# A minibinder against a Dubosiella HTH domain protein

The target, an HTH domain-containing protein from Dubosiella newyorkensis: MNRNYFTEEQIKQLKSNTYTKYVSPKTLKFTDEFKELFLEKYLQGFSPKVIFIEAGYDPLVVGERRMANTAFLVMKKDSEVKKSTEDSEVKHLKSEVKALRKELETLKKIIALGSSPKSKDF

The 72-residue starting binder: SIDLDEAAKDPDKLHKFIDDLLDALDVAAKSSSSGIATAIDTLADQVQFIGDGYDDPKEAVAALKKAIDAFS

Backbone model:
Amino acid sequence: MNRNYFTEEQIKQLKSNTYTKYVSPKTLKFTDEFKELFLEKYLQGFSPKVIFIEAGYDPLVVGERRMANTAFLVMKKDSEVKKSTEDSEVKHLKSEVKALRKELETLKKIIALGSSPKSKDF
Amino acid sequence: SIDLDEAAKDPDKLHKFIDDLLDALDVAAKSSSSGIATAIDTLADQVQFIGDGYDDPKEAVAALKKAIDAFS
């Protein structure tokens, strides 16, 4: 499969795109802004190729492998973020349950004290 | 020629290491039998994926070491 290395003229074209973070003859990196846009469009059902074209890239220059790899990387990152958010929500819920259990135990002690034989004999 | 430990500390050294490694792998694939050339091309694809996709040089170097170890 083609790895799409770049000529000097292609590097100039890629550098002119504000979504390009870094480019060398063999490497192309995108800004976080592009990765966020890509994820949004990809989740809406746009193909990687269409997303790259709309962002101002030539698909023949970027190459099919890089476009597919970008889709894989942004989806992997999104999955990691969602798992981290869910873990934080679970931790918060566990804290709330623990606090409610503590309050319930306090109330149980107050009710038992109020109905103890000591309390009634008075 | 570039030390991977130095590449883990410096993005410019990492980019140069990856470009040089891809050059070496491309040369090696051309001089190899089709079975070996296919394996070398698979490693080169992994190296490109890491070079493009990893922003943290330390993570990139760790991934490169794993790919090279799995190849050998």
């Amino acid at each position: 499969m083609n790895r799409n290395y770049f000529t000097e003229e292609q590097i100039k074209q890629l550098k002119s795109n504000t979504y390009t973070k870094y480019v060398s003859p063999k490497t192309l990196k995108f800004t976080d802004e592009f990765k966020e846009l890509f994820l949004e469009k990809y989740l809406q059902g746009f193909s990687p190729k269409v997303i790259f074209i709309e962002a101002g890239y030539d698909p023949l220059v970027v190459g099919e492998r890089r476009m597919a790899n970008t889709a894989f990387l942004v989806m992997k990152k999104d999955s990691e973020v969602k798992k981290s958010t869910e873990d934080s929500e679970v931790k918060h819920l566990k804290s709330e349950v623990k606090a409610l259990r503590k309050e319930l135990e306090t109330l149980k002690k107050i009710i038992a004290l109020g109905s103890s034989p000591k309390s009634k004999d008075f | 020629s570039i030390d991977l430990d130095e590449a883990a500390k410096d993005p410019d050294k990492l980019h140069k290491f990856i470009d040089d490694l891809l050059d070496a792998l491309d040369v090696a694939a051309k001089s190899s039998s089709s079975g070996i050339a296919t394996a070398i091309d698979t490693l080169a694809d992994q190296v490109q994926f890491i070079g493009d996709g990893y922003d943290d040089p330390k993570e990139a170097v760790a991934a490169l070491k794993k790919a090279i170890d799995a190849f050998s």

The site on the target combined basic residues (Arg3, Lys26, Lys29, Arg65, Arg66), two tyrosines (Tyr5, Tyr22) and a helical patch formed by Asn69, Phe72 and Leu73. The binder faced it with its second and third helices and the loop that followed. Every structure and binding outcome here was a prediction, with no experiment behind it.

Each variant was built on the incumbent, the best design up to that point, and compared with it. Replaced residues always belonged to the binder, and the partners they touched to the target.

## The polar faces of the second and third helices

The first variant changed histidine 15 to leucine, aspartate 26 to glutamate and glutamine 48 to alanine. His15 had contacted Tyr22 and Lys29, Asp26 had bonded to Arg3 and Tyr5, and Gln48 had hydrogen-bonded to the Arg3 backbone. The predicted call was that binding went sharply down. No reliable complex emerged, perhaps because leucine and alanine cannot form side-chain hydrogen bonds.

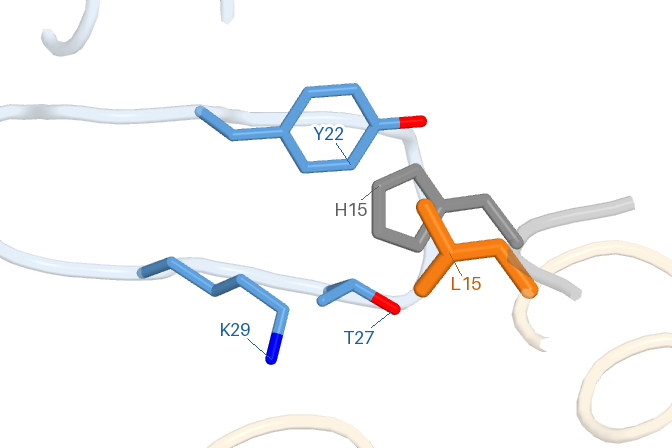
Histidine 15 to leucine near target Tyr22 and Lys29, with the old side chain gray, the new one orange and target residues blue. These views use one predicted model apiece and draw its polar contacts as dashes; a bond that most other predictions lack is treated as absent in the text.

Next came isoleucine 18 to valine, alanine 44 to arginine and aspartate 45 to histidine. Ile18 had grazed Thr27, Ala44 had rested on Arg3, and Asp45 had formed salt bridges with Arg3 and Arg65. The modelled complex bound far less tightly than the incumbent, and its geometry was uncertain. Adding a positive charge while removing a negative one probably suited these arginines poorly.

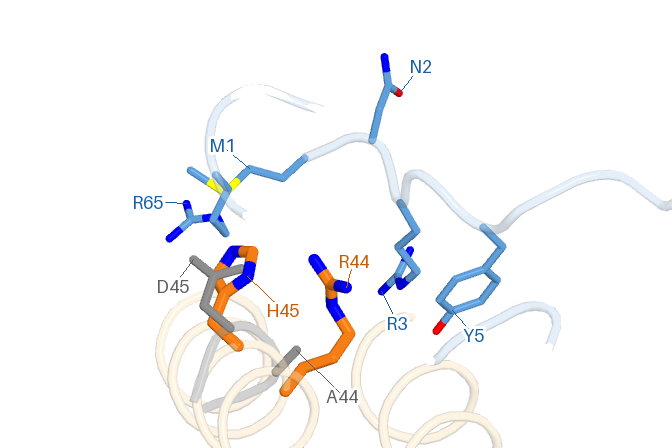
Aspartate 45 to histidine and alanine 44 to arginine near target Arg3 and Arg65.

Aspartate 23 to serine was paired with aspartate 52 to threonine. Asp23 had paired with Lys26, and Asp52 with Arg66 and the Leu28 backbone. Predicted affinity trailed the incumbent's by a wide margin. The binder found no settled position, plausibly because short, neutral hydroxyl groups could not replace the salt bridges.

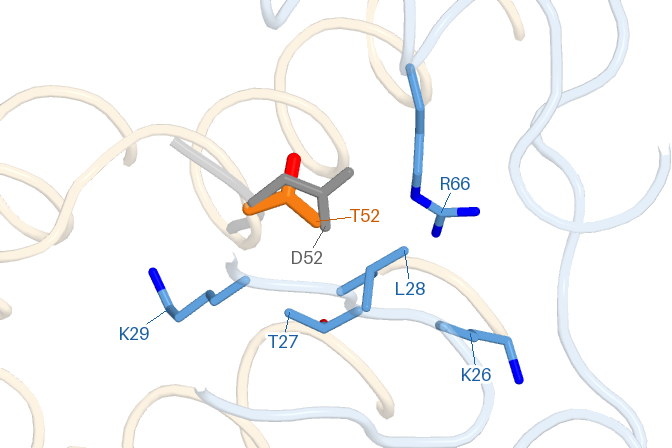
Aspartate 52 to threonine near target Leu28 and Arg66, overlaid on the earlier design's pose.

Another variant changed aspartate 19 to asparagine, aspartate 45 to serine and phenylalanine 49 to histidine. Asp19 had hydrogen-bonded to Ser24 and Thr27, Asp45 had held Arg3 and Arg65, and Phe49 had covered Asn69, Phe72 and Leu73. The changes greatly decreased computed affinity. No dependable pose remained, and lost charge or weaker hydrophobic contact could each have been responsible.

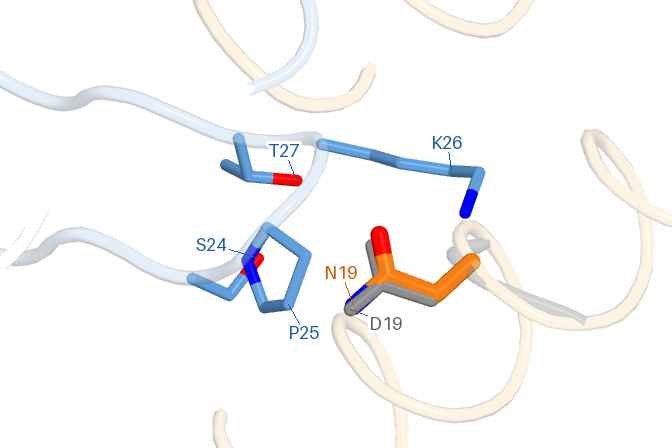
Aspartate 19 to asparagine near target Ser24 and Thr27, overlaid on the earlier design's pose.

## The end of the third helix

Aspartate 52 to glutamate came with glycine 53 to serine. Asp52 had bonded to Arg66 and the Leu28 backbone, while Gly53 had only brushed Lys29 and Leu73. The predicted interaction benefited, and this variant became the incumbent. Glu52 kept both bonds and also lay against Thr27, Leu28 and Arg66, while Ser53 met Leu73. Binder Gln48 gained a hydrogen bond to the target's Lys26 backbone, although binder His15 lost its bond to target Tyr22. The larger side chains probably filled spare room without sacrificing charge.

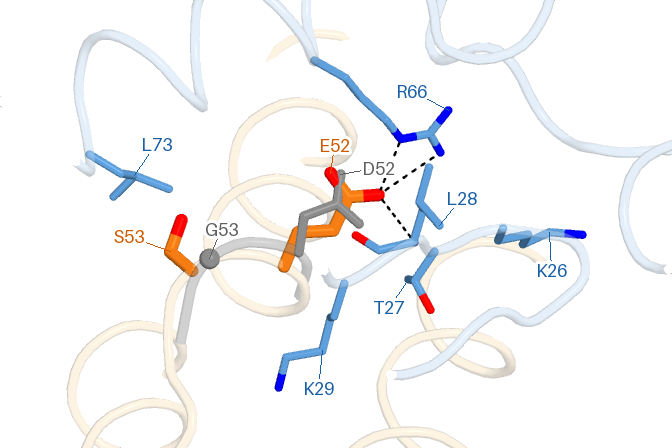
Aspartate 52 to glutamate and glycine 53 to serine near target Leu28, Arg66 and Leu73.

## Around the target's Arg3 and Lys26

Aspartate 19 to glutamate, aspartate 45 to glutamate and glutamine 48 to glutamate were tried together. Asp19 had bonded to Ser24, Asp45 to Arg3 and Arg65, and Gln48 to the backbones of Arg3 and Lys26. The variant was classed as strongly affinity-reducing in the prediction, with no trustworthy pose. The longer acids may have overshot their partners, and glutamate lacks the amide that lets glutamine donate hydrogen bonds.

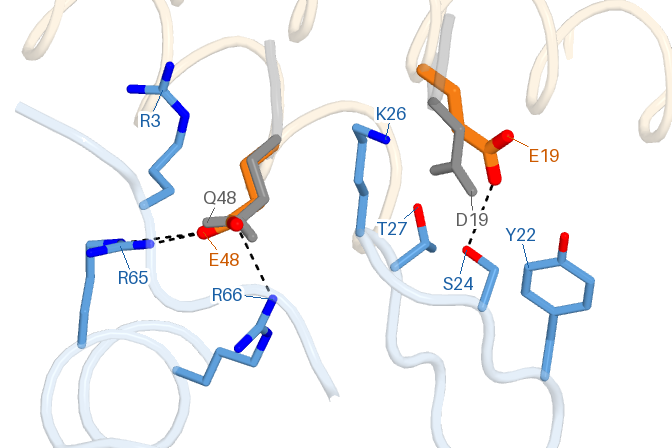
Glutamine 48 to glutamate and aspartate 19 to glutamate near target Arg3, Ser24 and Lys26.

The next set was isoleucine 18 to tyrosine, aspartate 45 to lysine and phenylalanine 49 to histidine. Ile18 had skimmed Thr27, Asp45 had engaged Arg3 and Arg65, and Phe49 had occupied the Phe72 patch. Predicted binding fell steeply, and the docking was unresolved. Lysine was likely repelled by the arginines, while histidine offered the patch a smaller, more polar ring.

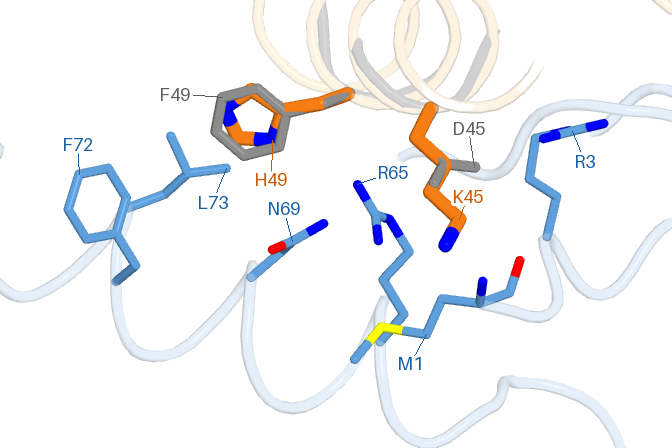
Aspartate 45 to lysine and phenylalanine 49 to histidine near target Arg3, Arg65 and Phe72, overlaid on the earlier design's pose.

Leucine 22 to lysine accompanied aspartate 23 to asparagine and aspartate 41 to asparagine. Leu22 had leaned on Lys26, while Asp23 and Asp41 had formed salt bridges with Lys26 and Arg3, respectively. The complex was predicted to be much looser than the incumbent's and had no well-defined arrangement. The target's Lys26 probably suffered from losing an acidic partner and gaining a positive neighbor.

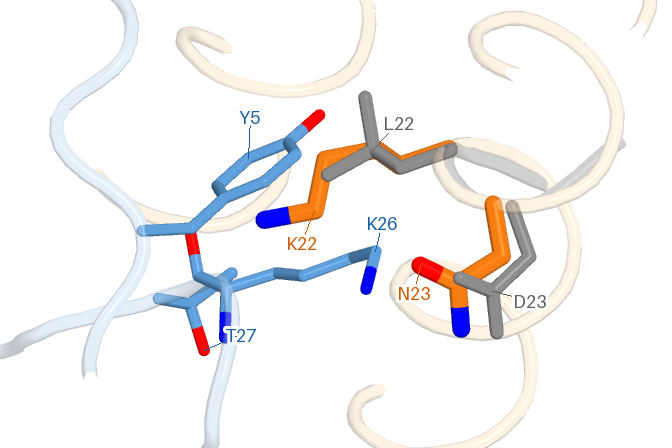
Leucine 22 to lysine and aspartate 23 to asparagine near target Tyr5 and Lys26, overlaid on the earlier design's pose.

Aspartate 19 to leucine and aspartate 23 to phenylalanine replaced the partners of Ser24 and Lys26. Expected affinity fell far short of the incumbent's. Leu19 lay against Ser24, Pro25 and Lys26, and Phe23 against Tyr5, Pro25 and Lys26. Binder Asp26 picked up a salt bridge to Lys26, but the added nonpolar contact apparently did not repay the polar bonds lost on this loop.

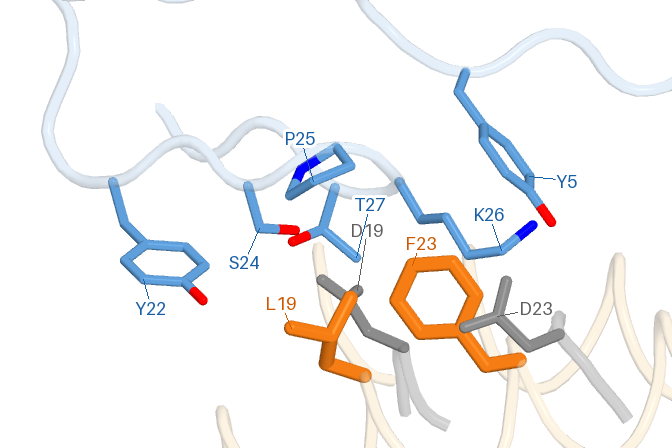
Aspartate 19 to leucine and aspartate 23 to phenylalanine near target Ser24, Pro25 and Lys26.

## Along the target's strands

Histidine 15 to glutamine, glutamine 48 to alanine and glutamate 52 to aspartate followed. His15 had touched Tyr22 and Lys29, Gln48 the Arg3 and Lys26 backbones, and Glu52 Thr27, Leu28 and Arg66. These replacements markedly lowered predicted affinity. The binder could not be placed reliably, and the missing Gln48 amide was a plausible cause.

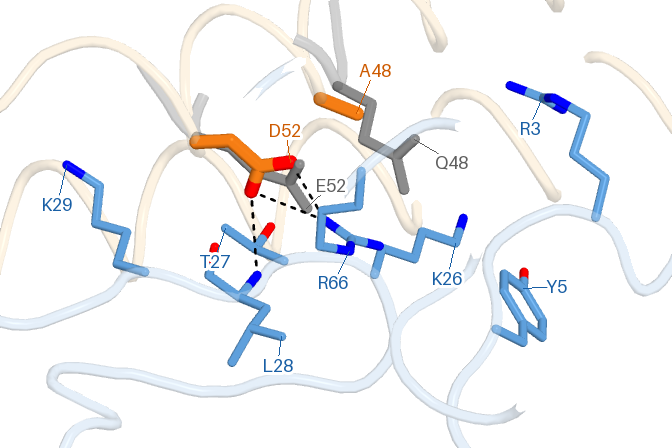
Glutamate 52 to aspartate and glutamine 48 to alanine near target Arg3, Leu28 and Arg66.

Glutamate 52 to aspartate was also combined with leucine 4 to isoleucine and valine 27 to lysine. Of these, only Glu52 had steadily touched the target, at Thr27, Leu28 and Arg66. The modelled interaction suffered. Asp52 kept the hydrogen bond and salt bridge but lost the surrounding close contact, while Ile4 and Lys27 stayed clear of the target. This suggested that glutamate's extra methylene mattered, without isolating it.

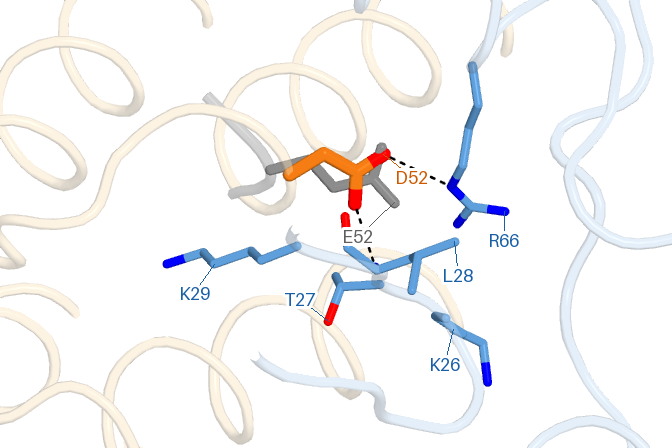
Glutamate 52 to aspartate near target Thr27, Leu28 and Arg66.

Phenylalanine 49 to lysine came with glycine 51 to asparagine and aspartate 55 to serine. Phe49 had covered the Phe72 patch, Gly51 had grazed Lys29, and Asp55 had paired with Lys21 while sitting near the like-charged Asp32. The prediction classed this variant as severely affinity-reducing and gave no credible pose. Any relief of repulsion was probably outweighed by the lost salt bridge and a charge on the hydrophobic patch.

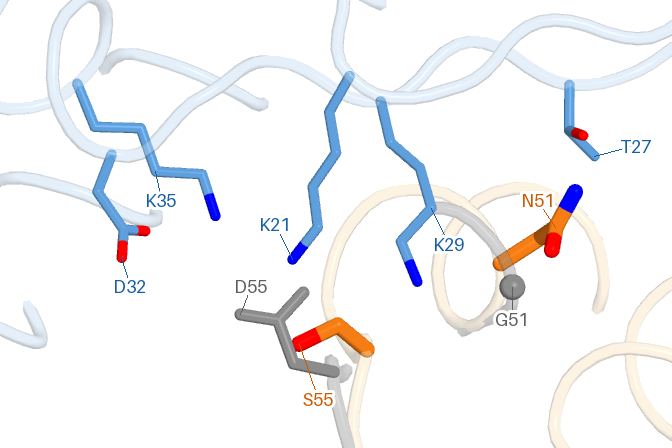
Aspartate 55 to serine and glycine 51 to asparagine near target Lys21, Lys29 and Asp32, overlaid on the earlier design's pose.

Aspartate 3 to serine and lysine 9 to asparagine, both without steady target contact, joined histidine 15 to asparagine. His15 had rested on Tyr22 and Lys29 and hydrogen-bonded to the latter. Predicted binding went up, making this the incumbent. Asn15 retained the Tyr22 contact and the Lys29 bond. Binder Asp26 gained a salt bridge to target Lys26, and the backbone bond to Lys29 moved from binder Tyr54 to Gly51. The compact amide may have let the binder settle better, but no replacement could be credited alone.

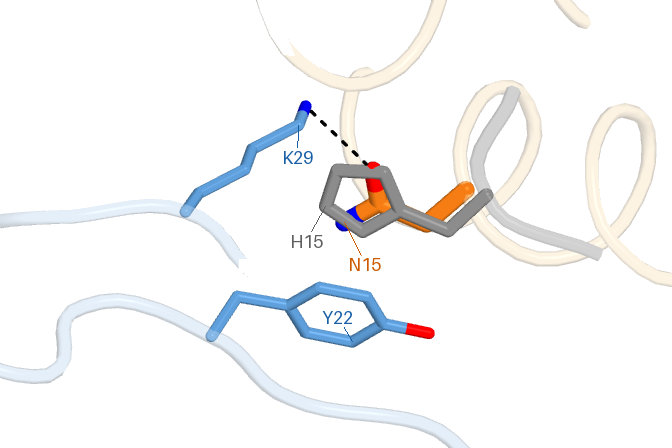
Histidine 15 to asparagine near target Tyr22 and Lys29.

## Arg3, Tyr22 and the Phe72 patch

Aspartate 10 to serine and aspartate 20 to serine, neither in steady contact, accompanied aspartate 41 to asparagine. Asp41 had held Arg3 through a salt bridge and a backbone hydrogen bond. The modelled complex bound more tightly and became the incumbent. Asn41 kept the backbone bond and exchanged the salt bridge for a hydrogen bond, while binder Asp19 regained contact with target Lys26. The contacts did not clearly explain the gain, though thinning the binder's crowded negative charges may have helped.

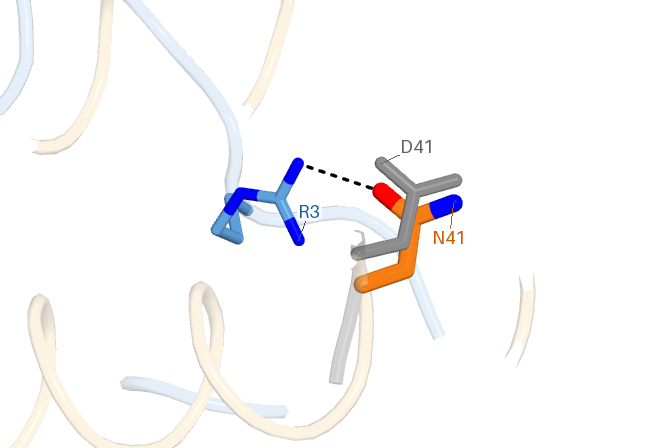
Aspartate 41 to asparagine beside target Arg3.

Aspartate 19 to asparagine, aspartate 26 to methionine and aspartate 45 to glutamine came next. Asp19 had bonded to Ser24, Asp26 to Arg3, Tyr5 and Lys26, and Asp45 to Arg3 and Arg65. Computed affinity lagged far behind the incumbent's, and no convincing complex formed. Neutralizing these acids likely left the target's Arg3 without a countercharge.

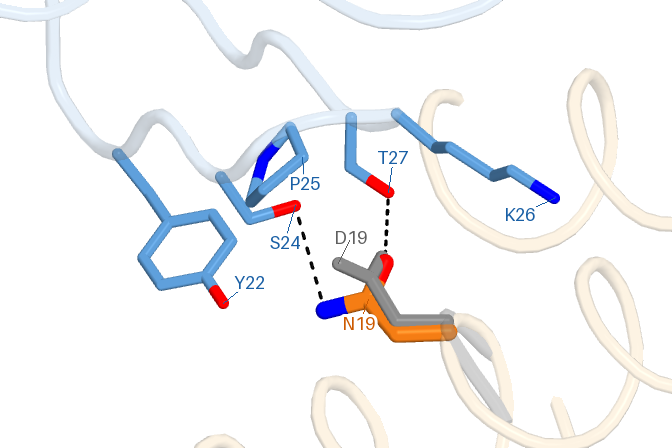
Aspartate 19 to asparagine near target Ser24 and Lys26.

Asparagine 15 to methionine was combined with asparagine 41 to tyrosine and phenylalanine 49 to leucine. Asn15 had contacted Tyr22 and Lys29, Asn41 had bonded to Arg3, and Phe49 had spanned Asn69, Phe72 and Leu73. The changes cut predicted affinity substantially. Met15 touched Tyr22, Thr27 and Lys29 without hydrogen bonding, Tyr41 lay on Arg3 and bonded to the Met1 backbone, and Leu49 reached only Asn69. Poorer coverage of the patch probably contributed, as did the loss of binder Asp26's salt bridge to Arg3.

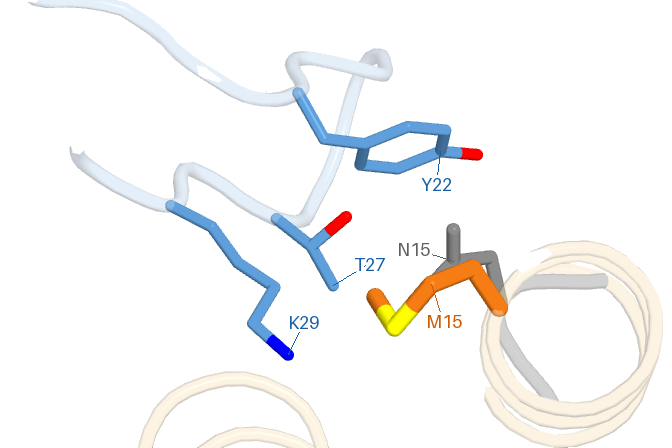
Asparagine 15 to methionine near target Tyr22, Thr27 and Lys29.

The same positions took asparagine 15 to serine, asparagine 41 to glutamine and phenylalanine 49 to histidine, altering the partners of Lys29, Arg3 and Phe72. The predicted interaction suffered heavily, and the pose was indeterminate. Changed reach at the polar positions or a more polar ring on the patch could have been the cause.

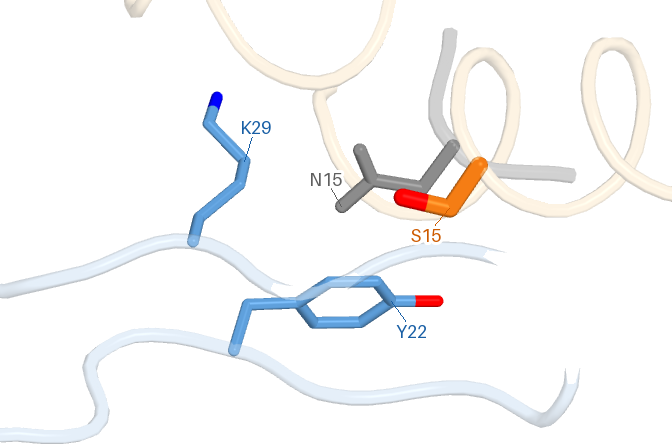
Asparagine 15 to serine near target Tyr22 and Lys29.

## What the target asked of a binder

The best design overall, predicted to bind far better than the start: SISLDEAANSPDKLNKFIDSLLDALDVAAKSSSSGIATAINTLADQVQFIGESYDDPKEAVAALKKAIDAFS

It carried forward Ser3, Asn9, Ser10, Asn15, Ser20, Asn41, Glu52 and Ser53, and its modelled interface was well defined.

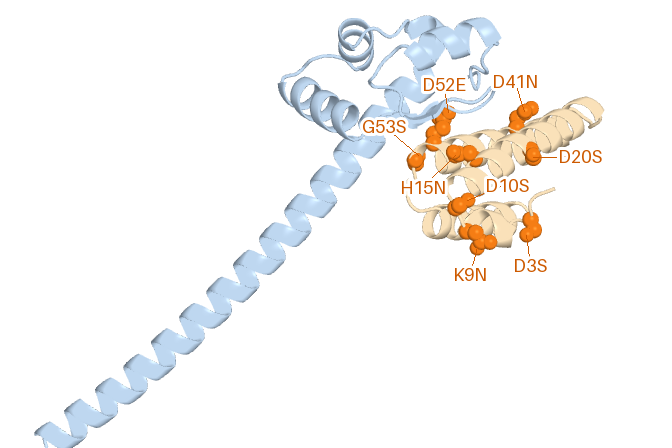
The final complex, with the target pale blue, the binder pale orange and side chains differing from the start as orange spheres.

Because replacements always came in groups, the preferences at individual positions remained inferences. The predictions favored binder aspartates at 19, 23, 26 and 45, facing the target's Ser24, Lys26, Arg3 and Arg65. They also favored Gln48 for backbone hydrogen bonds and Phe49 to cover Phe72 and Leu73. Glutamate suited position 52, reaching Arg66 while lying against Thr27 and Leu28, with a small serine beside it at 53. Asparagine served at 15 and 41, so not every basic partner needed another acid.

The predictions argued against placing positive charges opposite the target's arginines and lysines, lengthening or neutralizing those four aspartates, trading polar bonds for hydrophobic bulk, and making position 49 smaller or more polar.